User: The target is an SH3 domain-containing protein from Vagococcus lutrae: MPSKPETSKPQPAPSGWYAEKARFKSNQGNEPIMILDRVPNGKIIGKIYPGDKVKYDAVKHEDGYVWIRQTRSKGYGDIAIGKDNGVKRTESWGPCY

The starting antibody Fv is: VH: EVQLVESGGGLVQPGGSLRLSCAASGFTFTKYFMHWVRQAPGKGLEWVGALEPDGDTYYNSNLKSRFTISRDTSKNTVYLQMNSLRAEDTAVYYCARGGPLPDPRHLIYWGQGTLVTVSS VL: DIQMTQSPSSLSASVGDRVTITCRASESISNYLSWYQQKPGKAPKLLIYNADSLQSGVPSRFSGSGSGTDFTLTISSLQPEDFATYYCKQDYSRPRTFGQGTKVEIK

The two are predicted to dock like this:
């Protein structure tokens, strides 16, 4: 099944977070993806495993990765979902829908 | 400059224990997946296990009952504790740095290795 | 565990030859495959990651291809410094696994 980036048209990577409400399903082989309390230097606060789904409400491009943000009652959960080259996504670790 | 230096190898009797160290420098240690890979004399490479940035570990299925990976973040050091050693554990043990968060994969930087010999 | 099988186990070649080494995974690993070179007495060196991406500082005579279960490392024109043992490693799932190695020797 082809994965779909959360944006359907190319945009330059913004310098900050931009709004997008969607779901991500992890499909990065059998690798967990770490959840950080903030990008880039946050603490690891959890993991998502292959097949796990998360809702998110913002996206950021930073350090060659595409990050999604899950707003929580207390802070954030930030999750990398693929790679980019500063202009567009170059690798996807699962679909967004 | 990224450097990885393994130490603690030596001669040990079957059934014995040994702890290897991998001292890391030149990078933010807690942002990387760290791996142990071994190579028996004249043989191929065998992945031993890895340490995740959050401190969790995962292992070669055949070794996990006897081998434990740990770390001391204040010393930028990864450890491999090897118990109930057998002759087939004789190998050069390499420490290698995997990818940074969030990408765990490729082993770009390797130490020089430390030799463990298990013999009577 | 995903088994990685390299072919051939060894080969003899001359400087200037085109050398091809294959690696087969026991199940699909997408493109999550890396190639390493190792010379006697030294640690392995990463050549190729994600099946076909050349690591920084690796000569362009090295290339990789494949996806799924079948992968190839090619050296387009063998140089004296390329006589070494080559390993593939799957990066798809845990535990990580290496192929058994391919020794490239001077003819």
């Amino acid at each position: 099944m082809p994965s779909k980036p959360e944006t359907s048209k190319p945009q330059p990577a913004p310098s900050g977070w931009y709004a997008e409400k969607a779901r991500f399903k992890s499909n990065q082989g059998n690798e967990p993806i770490m959840i950080l309390d903030r990008v880039p230097n946050g603490k690891i606060i959890g993991k998502i495993y292959p097949g796990d789904k998360v809702k998110y409400d913002a996206v950021k491009h930073e350090d060659g990765y595409v990050w999604i943000r899950q707003t929580r009652s207390k802070g954030y959960g930030d999750i990398a979902i693929g790679k980019d080259n500063g202009v567009k996504r170059t690798e996807s670790w699962g679909p967004c829908y | 400059e990224v450097q990885l230096v393994e130490s603690g190898g030596g001669l040990v009797q079957p059934g014995g224990s040994l702890r290897l160290s991998c001292a890391a420098s030149g990078f933010t240690f807690t942002k990387y997946f760290m791996h142990w890979v071994r190579q028996a004399p004249g043989k191929g490479l065998e992945w031993v296990g890895a340490l995740e940035p959050d401190g969790d570990t995962y292992y070669n299925s055949n070794l996990k009952s006897r081998f434990t990976i740990s770390r001391d973040t204040s010393k930028n050091t990864v450890y491999l504790q090897m118990n109930s050693l057998r002759a087939e554990d004789t190998a050069v043990y390499y420490c290698a740095r995997g990818g940074p968060l969030p990408d765990p994969r490729h082993l770009i930087y390797w130490g020089q290795g430390t030799l463990v010999t298990v013999s009577s | 565990d995903i088994q990685m099988t390299q072919s051939p186990s060894s080969l003899s070649a001359s400087v200037g030859d085109r050398v091809t080494i294959t690696c087969r995974a026991s199940e699909s690993i997408s493109n999550y495959l890396s190639w390493y070179q190792q010379k006697p007495g030294k640690a392995p060196k990463l050549l190729i990651y994600n099946a076909d991406s050349l690591q920084s500082g690796v000569p362009s005579r090295f290339s990789g291809s494949g996806s799924g279960t079948d992968f190839t490392l090619t050296i387009s024109s063998l140089q004296p410094e390329d006589f070494a043992t080559y390993y593939c490693k799957q990066d798809y799932s845990r535990p990580r696994t290496f192929g058994q190695g391919t020794k490239v020797e001077i003819k």

Where do they meet?

Advisor: All structures and binding effects here are computed predictions, not measurements. Numbering is sequential along each chain, and antibody residues are marked heavy or light.

In CDR-H2, heavy Glu52, Asp54 and Asp56 form salt bridges with target Lys47, beside a hydrophobic patch at target Met34 and Ile44. In CDR-H3, heavy Pro102 and Asp103 lie against target Tyr65 and Trp93, and the aspartate pairs with target Lys83. CDR-L3 meets the target loop around Gly29, where light Arg94 and Arg96 both pair with target Glu31.

User: What happens in round one, with heavy proline 53 to tyrosine, light tyrosine 92 to histidine and light arginine 94 to tyrosine?

Advisor: It scores far below the starting design, which remains the incumbent, the best so far. Originally, heavy Pro53 grazes target Ile44, light Tyr92 rests on target Gly29, and light Arg94 pairs with target Glu31. The variant has no reliable pose. Losing a salt bridge may hurt, but this round cannot separate the mutations.

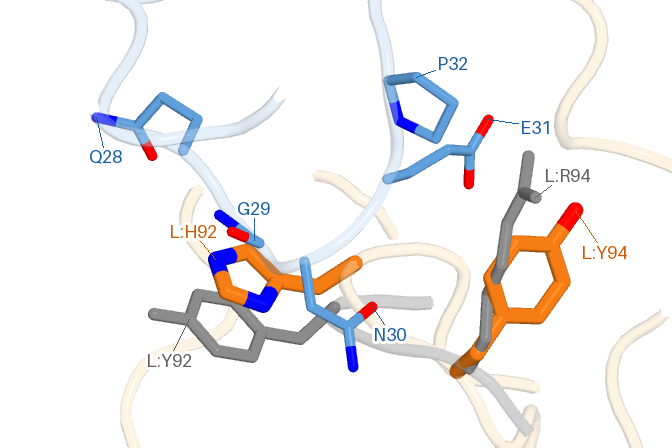
Light tyrosine 92 to histidine and arginine 94 to tyrosine near target Gln28 through Pro32, with old side chains gray, new ones orange and target residues blue. Throughout, dashed lines are the polar contacts of just the one model drawn; the description keeps to bonds found in a majority of the models.

User: What about heavy proline 104 to arginine, heavy arginine 105 to phenylalanine and light arginine 94 to lysine?

Advisor: That scores far below the incumbent. Beforehand, heavy Pro104 touches target Glu31 and heavy Arg105 touches target Gln28; the new contacts are uncertain. Replacing proline may loosen CDR-H3, while lysine at light 94 keeps the charge facing target Glu31 but lacks arginine's forked hydrogen-bonding group.

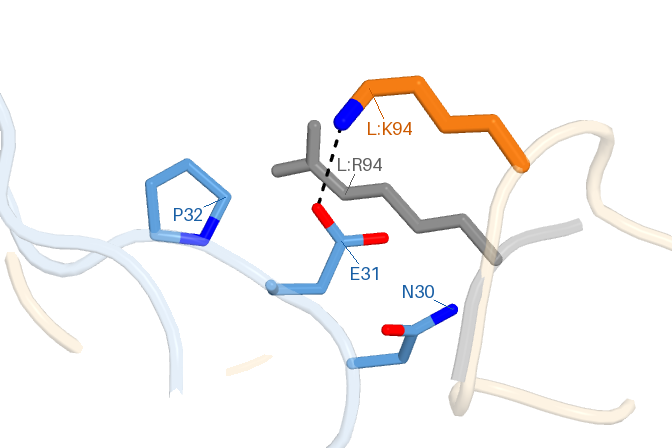
Light arginine 94 to lysine beside target Asn30, Glu31 and Pro32.

User: And light arginine 96 to glutamine alone?

Advisor: This mutation scores far below the incumbent. The arginine forms a salt bridge with target Glu31, which neutral glutamine cannot do, and the antibody is no longer placed with confidence. The charge pair appears important even with light Arg94 still present.

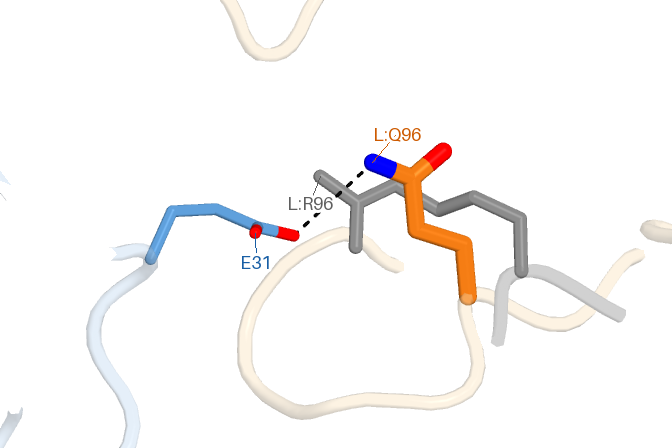
Light arginine 96 to glutamine with target Glu31.

User: Round four combines heavy lysine 31 to tyrosine, glutamate 52 to aspartate and proline 104 to glutamate. How does it fare?

Advisor: It scores far below the incumbent, without a dependable pose. In the incumbent, heavy Lys31 hydrogen-bonds to target Asn41, heavy Glu52 reaches target Met34 and Lys47, and heavy Pro104 meets target Glu31. The shorter aspartate might fall short of the target lysine, and the new glutamate might repel target Glu31, but neither effect is isolated.

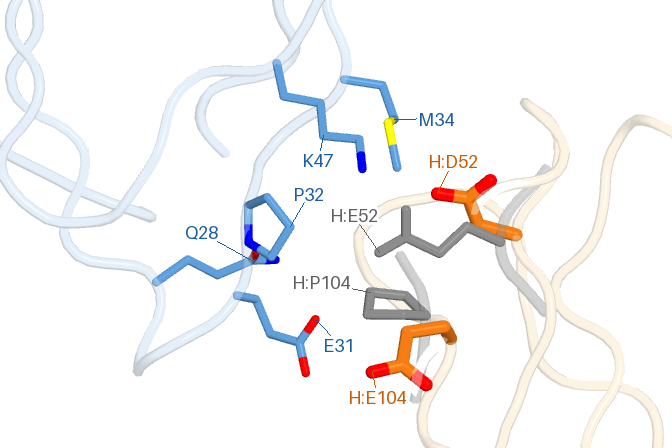
Heavy glutamate 52 to aspartate and proline 104 to glutamate, overlaid on the earlier pose near target Glu31, Met34 and Lys47.

User: What does heavy arginine 105 to threonine do?

Advisor: Threonine scores below the incumbent. The long arginine lies against target Gln28, whereas the short replacement finds no lasting contact, suggesting that reach matters. Elsewhere, heavy Tyr58 gains a hydrogen bond to target Glu31, but heavy Glu52 slips off target Met34.

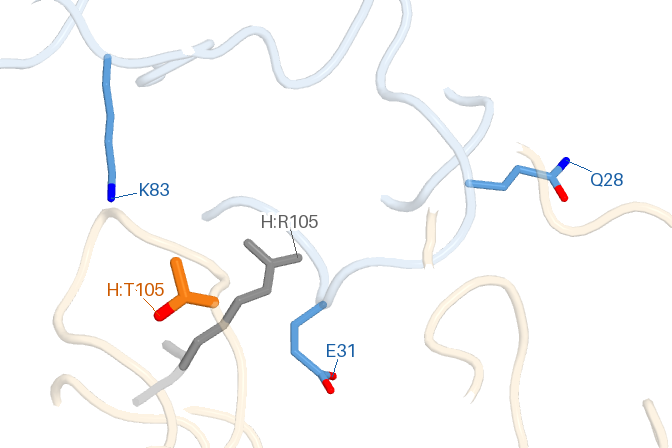
Heavy arginine 105 to threonine near target Gln28, Glu31 and Lys83.

User: And heavy aspartate 54 to tyrosine?

Advisor: The variant scores below the incumbent. Aspartate pairs with target Lys47; tyrosine instead lies along target Ile44, Ile45 and Gly46, hydrogen-bonding to their backbone. Heavy Pro102 and Asp103 also lose target Trp93. The new contacts apparently do not repay the lost salt bridge and aromatic packing.

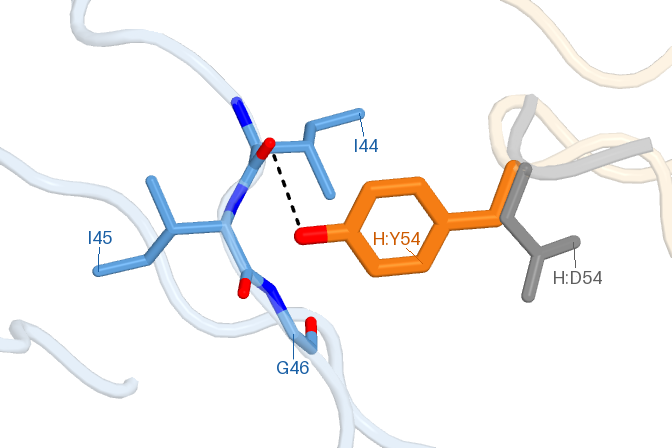
Heavy aspartate 54 to tyrosine by target Ile44, Ile45 and Gly46, with the old binder overlaid on the new pose.

User: How about heavy proline 53 to leucine, heavy aspartate 54 to asparagine and light tyrosine 92 to valine?

Advisor: Together they score far below the incumbent. They remove a rigid proline near target Ile44, a charge facing target Lys47 and an aromatic residue against target Gly29. Any of these could matter, and the modelled complex is too uncertain to show what replaces them.

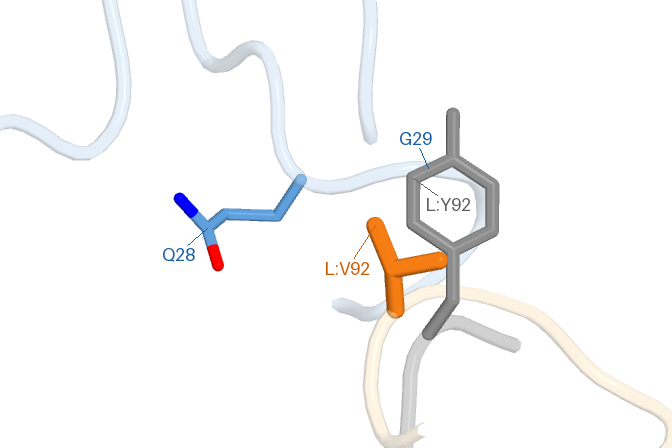
Light tyrosine 92 to valine beside target Gln28 and Gly29.

User: What comes of heavy aspartate 54 to glutamine, aspartate 56 to glutamate and arginine 105 to threonine?

Advisor: This round scores far below the incumbent and yields no trustworthy pose. Both aspartates pair with target Lys47; one now loses its charge and the other grows longer. The threonine, replacing the contact with target Gln28, is already unfavorable alone, so the larger drop suggests an added cost from altering the acidic cluster.

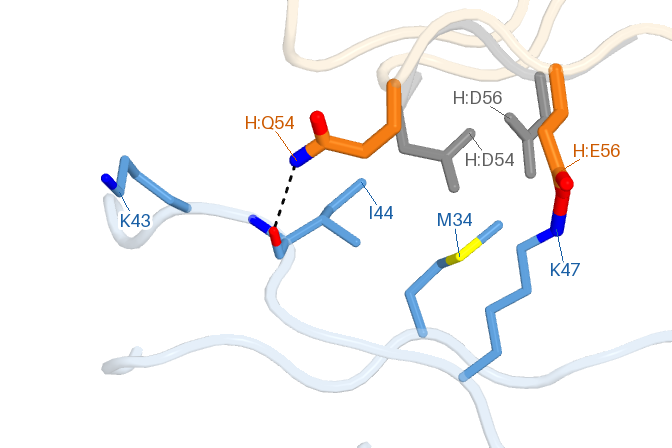
Heavy aspartate 54 to glutamine and aspartate 56 to glutamate near target Met34, Lys43, Ile44 and Lys47.

User: What about heavy proline 53 to tyrosine by itself?

Advisor: Alone, it scores far below the incumbent. Proline only brushes target Ile44, yet with tyrosine no convincing pose emerges. Proline may shape CDR-H2 so that its acids face target Lys47, or the large ring may not fit. This mutation could account for round one, though that does not clear the other two.

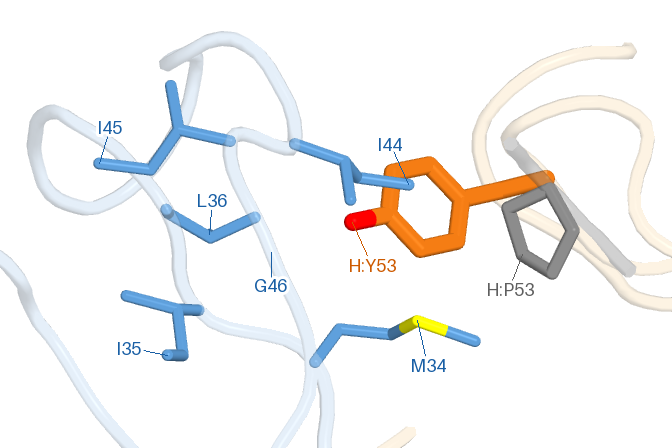
Heavy proline 53 to tyrosine, overlaid on the earlier pose near target Met34, Leu36 and Ile44.

User: Round ten is light asparagine 31 to lysine. What happens?

Advisor: It scores above the incumbent and takes its place. Neither residue at this CDR-L1 position holds a steady target contact, so direct contacts do not explain the gain. Elsewhere, heavy Arg105 switches from packing against target Gln28 to hydrogen-bonding with it, and light Tyr92 gains a hydrogen bond to the backbone of target Gly29.

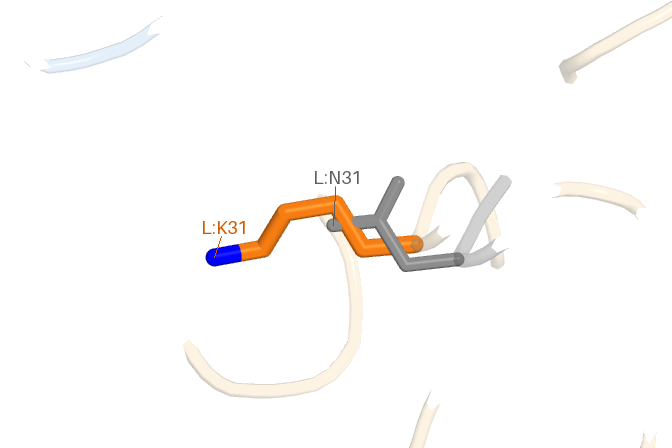
Light asparagine 31 to lysine, with no target residue close enough to draw.

User: And heavy arginine 105 to lysine?

Advisor: Lysine scores below the new incumbent. It gives up the hydrogen bond to target Gln28 and only skims target Glu91 and Trp93, while heavy Asp103 comes near the like-charged target Glu91. Taken with the threonine result, this suggests the position needs arginine's reach and hydrogen-bonding group, beyond positive charge alone.

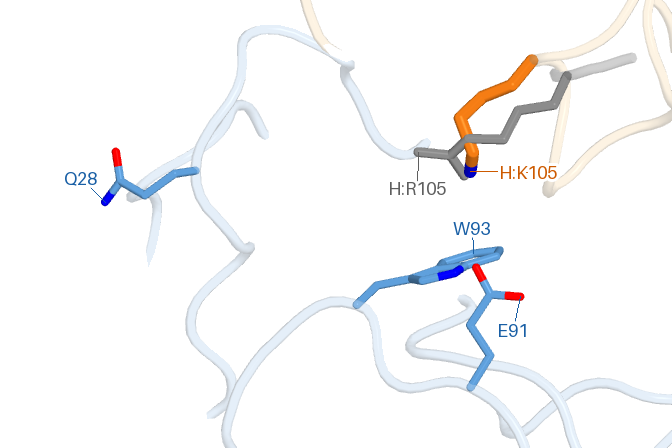
Heavy arginine 105 to lysine with target Gln28, Glu91 and Trp93.

User: What about heavy glutamate 52 to arginine, proline 53 to glycine and proline 102 to arginine, plus light tyrosine 32 to histidine?

Advisor: The combination scores far below the incumbent, and its placement is unresolved. It reverses a charge facing target Lys47, loosens the backbone by target Ile44, and puts a charged side chain where heavy Pro102 nestles among target Tyr65, Trp67, Ala80 and Trp93. It also replaces the tyrosine that hydrogen-bonds to target Glu91. Each is a plausible cost.

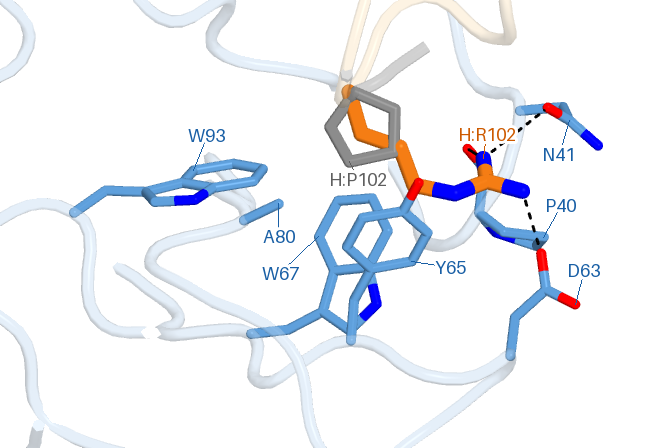
Heavy proline 102 to arginine near target Tyr65, Trp67, Ala80 and Trp93.

User: How do heavy lysine 31 to tyrosine and leucine 107 to lysine fare alongside light serine 30 to lysine and serine 93 to asparagine?

Advisor: They score above the incumbent, and all four carry forward. Light Lys30 hydrogen-bonds to target Asn27, including its backbone, where serine has no stable contact. Light Asn93 turns a glancing touch into packing and a hydrogen bond to the backbone of target Asn30. Longer polar side chains seem to suit this loop, although no mutation can be credited alone.

Heavy Tyr31 rests against target Asn41 in place of lysine's hydrogen bond, and heavy 107 has no steady contact either way. Light Lys31 gains a salt bridge with target Glu91, while heavy Pro102 leaves target Trp93.

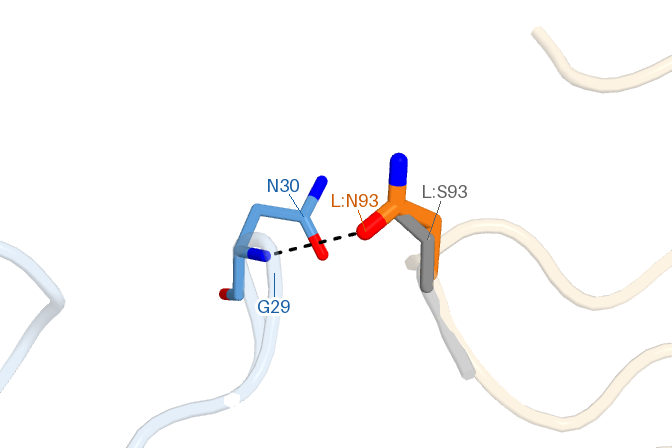
Light serine 93 to asparagine beside target Gly29 and Asn30.

User: What follows from heavy proline 100 to tyrosine, proline 104 to glycine and histidine 106 to glycine?

Advisor: This CDR-H3 variant scores above the incumbent and replaces it. Heavy Tyr100 reaches target Met34, which the proline does not, while heavy Glu52 and Leu101 give up that contact. Heavy Gly104 loses proline's contact with target Glu31, and heavy 106 engages nothing steadily before or after. Heavy Tyr31 now lies against target Gly42 and Ile44 and hydrogen-bonds to that glycine's backbone.

Aromatic rings pack well against methionine, and the new glycines may let the loop settle differently, but their contributions are not separated.

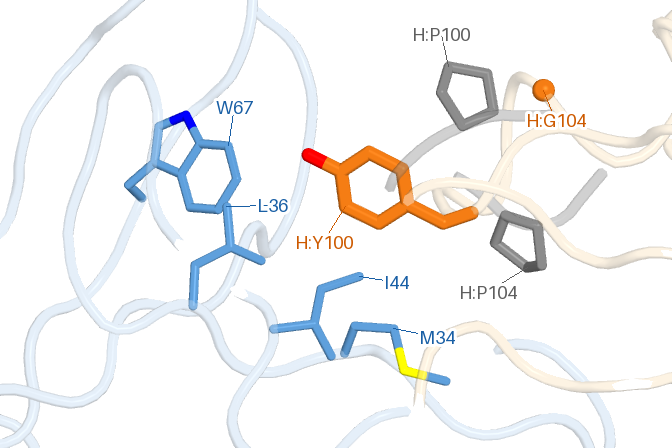
Heavy proline 100 to tyrosine and proline 104 to glycine with target Met34, Leu36, Ile44 and Trp67, the old binder overlaid on the new pose.

User: And heavy aspartate 103 to serine?

Advisor: Serine scores far below the incumbent. Aspartate forms a salt bridge with target Lys83, hydrogen-bonds to target Tyr65 and touches target Trp93. Small, neutral serine keeps only the tryptophan contact, and heavy Tyr31 loses target Gly42 and Ile44. The carboxylate probably anchors CDR-H3.

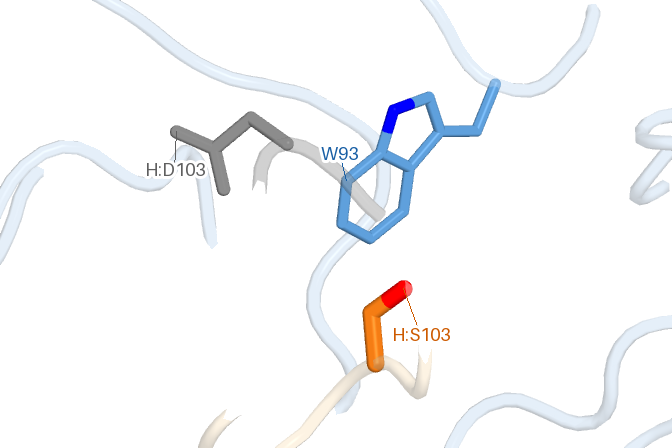
Heavy aspartate 103 to serine by target Trp93, with the old binder overlaid on the new pose.

User: What about heavy phenylalanine 33 to arginine and aspartate 54 to tyrosine, with light lysine 30 to leucine and tyrosine 92 to threonine?

Advisor: That set scores far below the incumbent. Heavy Arg33 trades phenylalanine's packing against target Glu31 and Met34 for a salt bridge with that glutamate. Heavy Tyr54 turns to target Ile44 and Ile45, and target Lys47 loses its salt bridges to heavy 52 and 54. Light Leu30 loses the hydrogen bonds to target Asn27, and light Thr92 only grazes target Gln28 and Gly29, where tyrosine packs. The gains seem too small to offset such widespread losses.

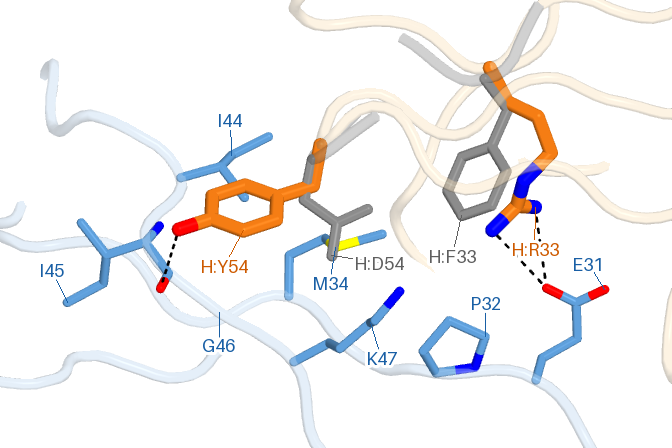
Heavy aspartate 54 to tyrosine and phenylalanine 33 to arginine near target Glu31, Met34, Ile44, Ile45 and Lys47.

User: How does heavy aspartate 103 to glutamate compare?

Advisor: It scores below the incumbent. Glutamate keeps the salt bridge to target Lys83, the hydrogen bond to target Tyr65 and the contact with target Trp93, but no longer packs against the first two. Heavy Tyr31 again loses target Gly42 and Ile44. The milder drop than with serine suggests that charge matters most, with length tuning the fit.

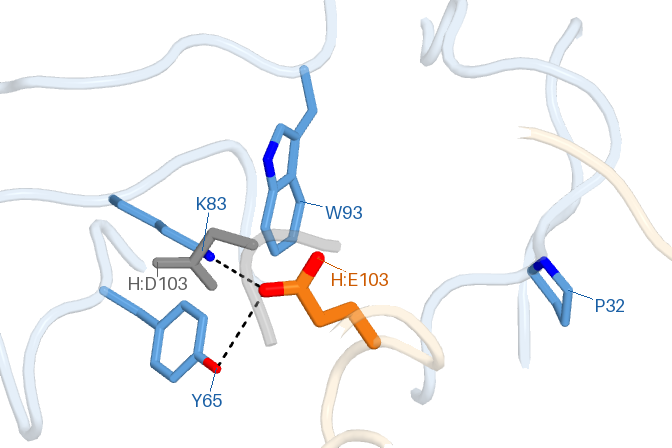
Heavy aspartate 103 to glutamate near target Tyr65, Lys83 and Trp93, with the old binder overlaid on the new pose.

User: Which design is best overall?

Advisor: The incumbent from round fourteen, which scores far above the start and has a confidently predicted interface: VH: EVQLVESGGGLVQPGGSLRLSCAASGFTFTYYFMHWVRQAPGKGLEWVGALEPDGDTYYNSNLKSRFTISRDTSKNTVYLQMNSLRAEDTAVYYCARGGYLPDGRGKIYWGQGTLVTVSS VL: DIQMTQSPSSLSASVGDRVTITCRASESIKKYLSWYQQKPGKAPKLLIYNADSLQSGVPSRFSGSGSGTDFTLTISSLQPEDFATYYCKQDYNRPRTFGQGTKVEIK

Its new residues are heavy Tyr31, Tyr100, Gly104, Gly106 and Lys107, and light Lys30, Lys31 and Asn93.

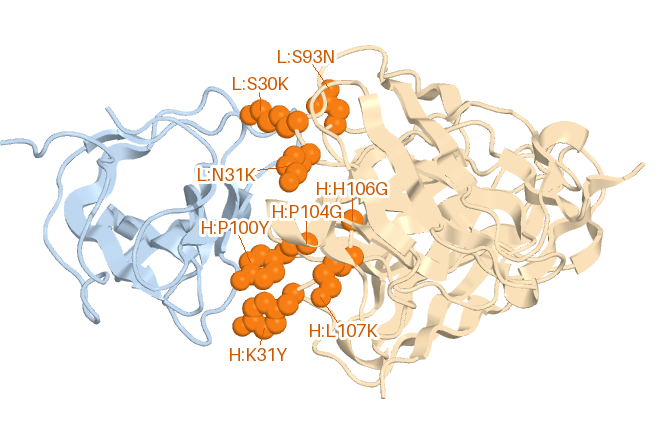
The whole final complex, with the target pale blue, the binder pale orange and side chains that differ from the start as orange spheres.

User: What does this target want from a binder?

Advisor: The predictions favor three charged anchors: a short acid at heavy 103 for target Lys83 and Tyr65, acids at heavy 52, 54 and 56 around target Lys47, and arginine at light 96 for target Glu31. They also favor keeping proline at heavy 53 and arginine at heavy 105, and adding lysine at light 31, though it has no steady contact in the final model.

Around these, they favor aromatic side chains at heavy 31, 33 and 100 over target Met34 and Ile44, a flexible CDR-H3 at heavy 104 and 106, and hydrogen-bonding side chains at light 30 and 93 for target Asn27 and Asn30. That evidence comes from grouped mutations, so it is less certain.

They disfavor neutralizing the anchors, placing tyrosine at heavy 53 or 54, and assuming that equal charge means equal fit: lysine at heavy 105 and glutamate at heavy 103 both score below the residues they replace.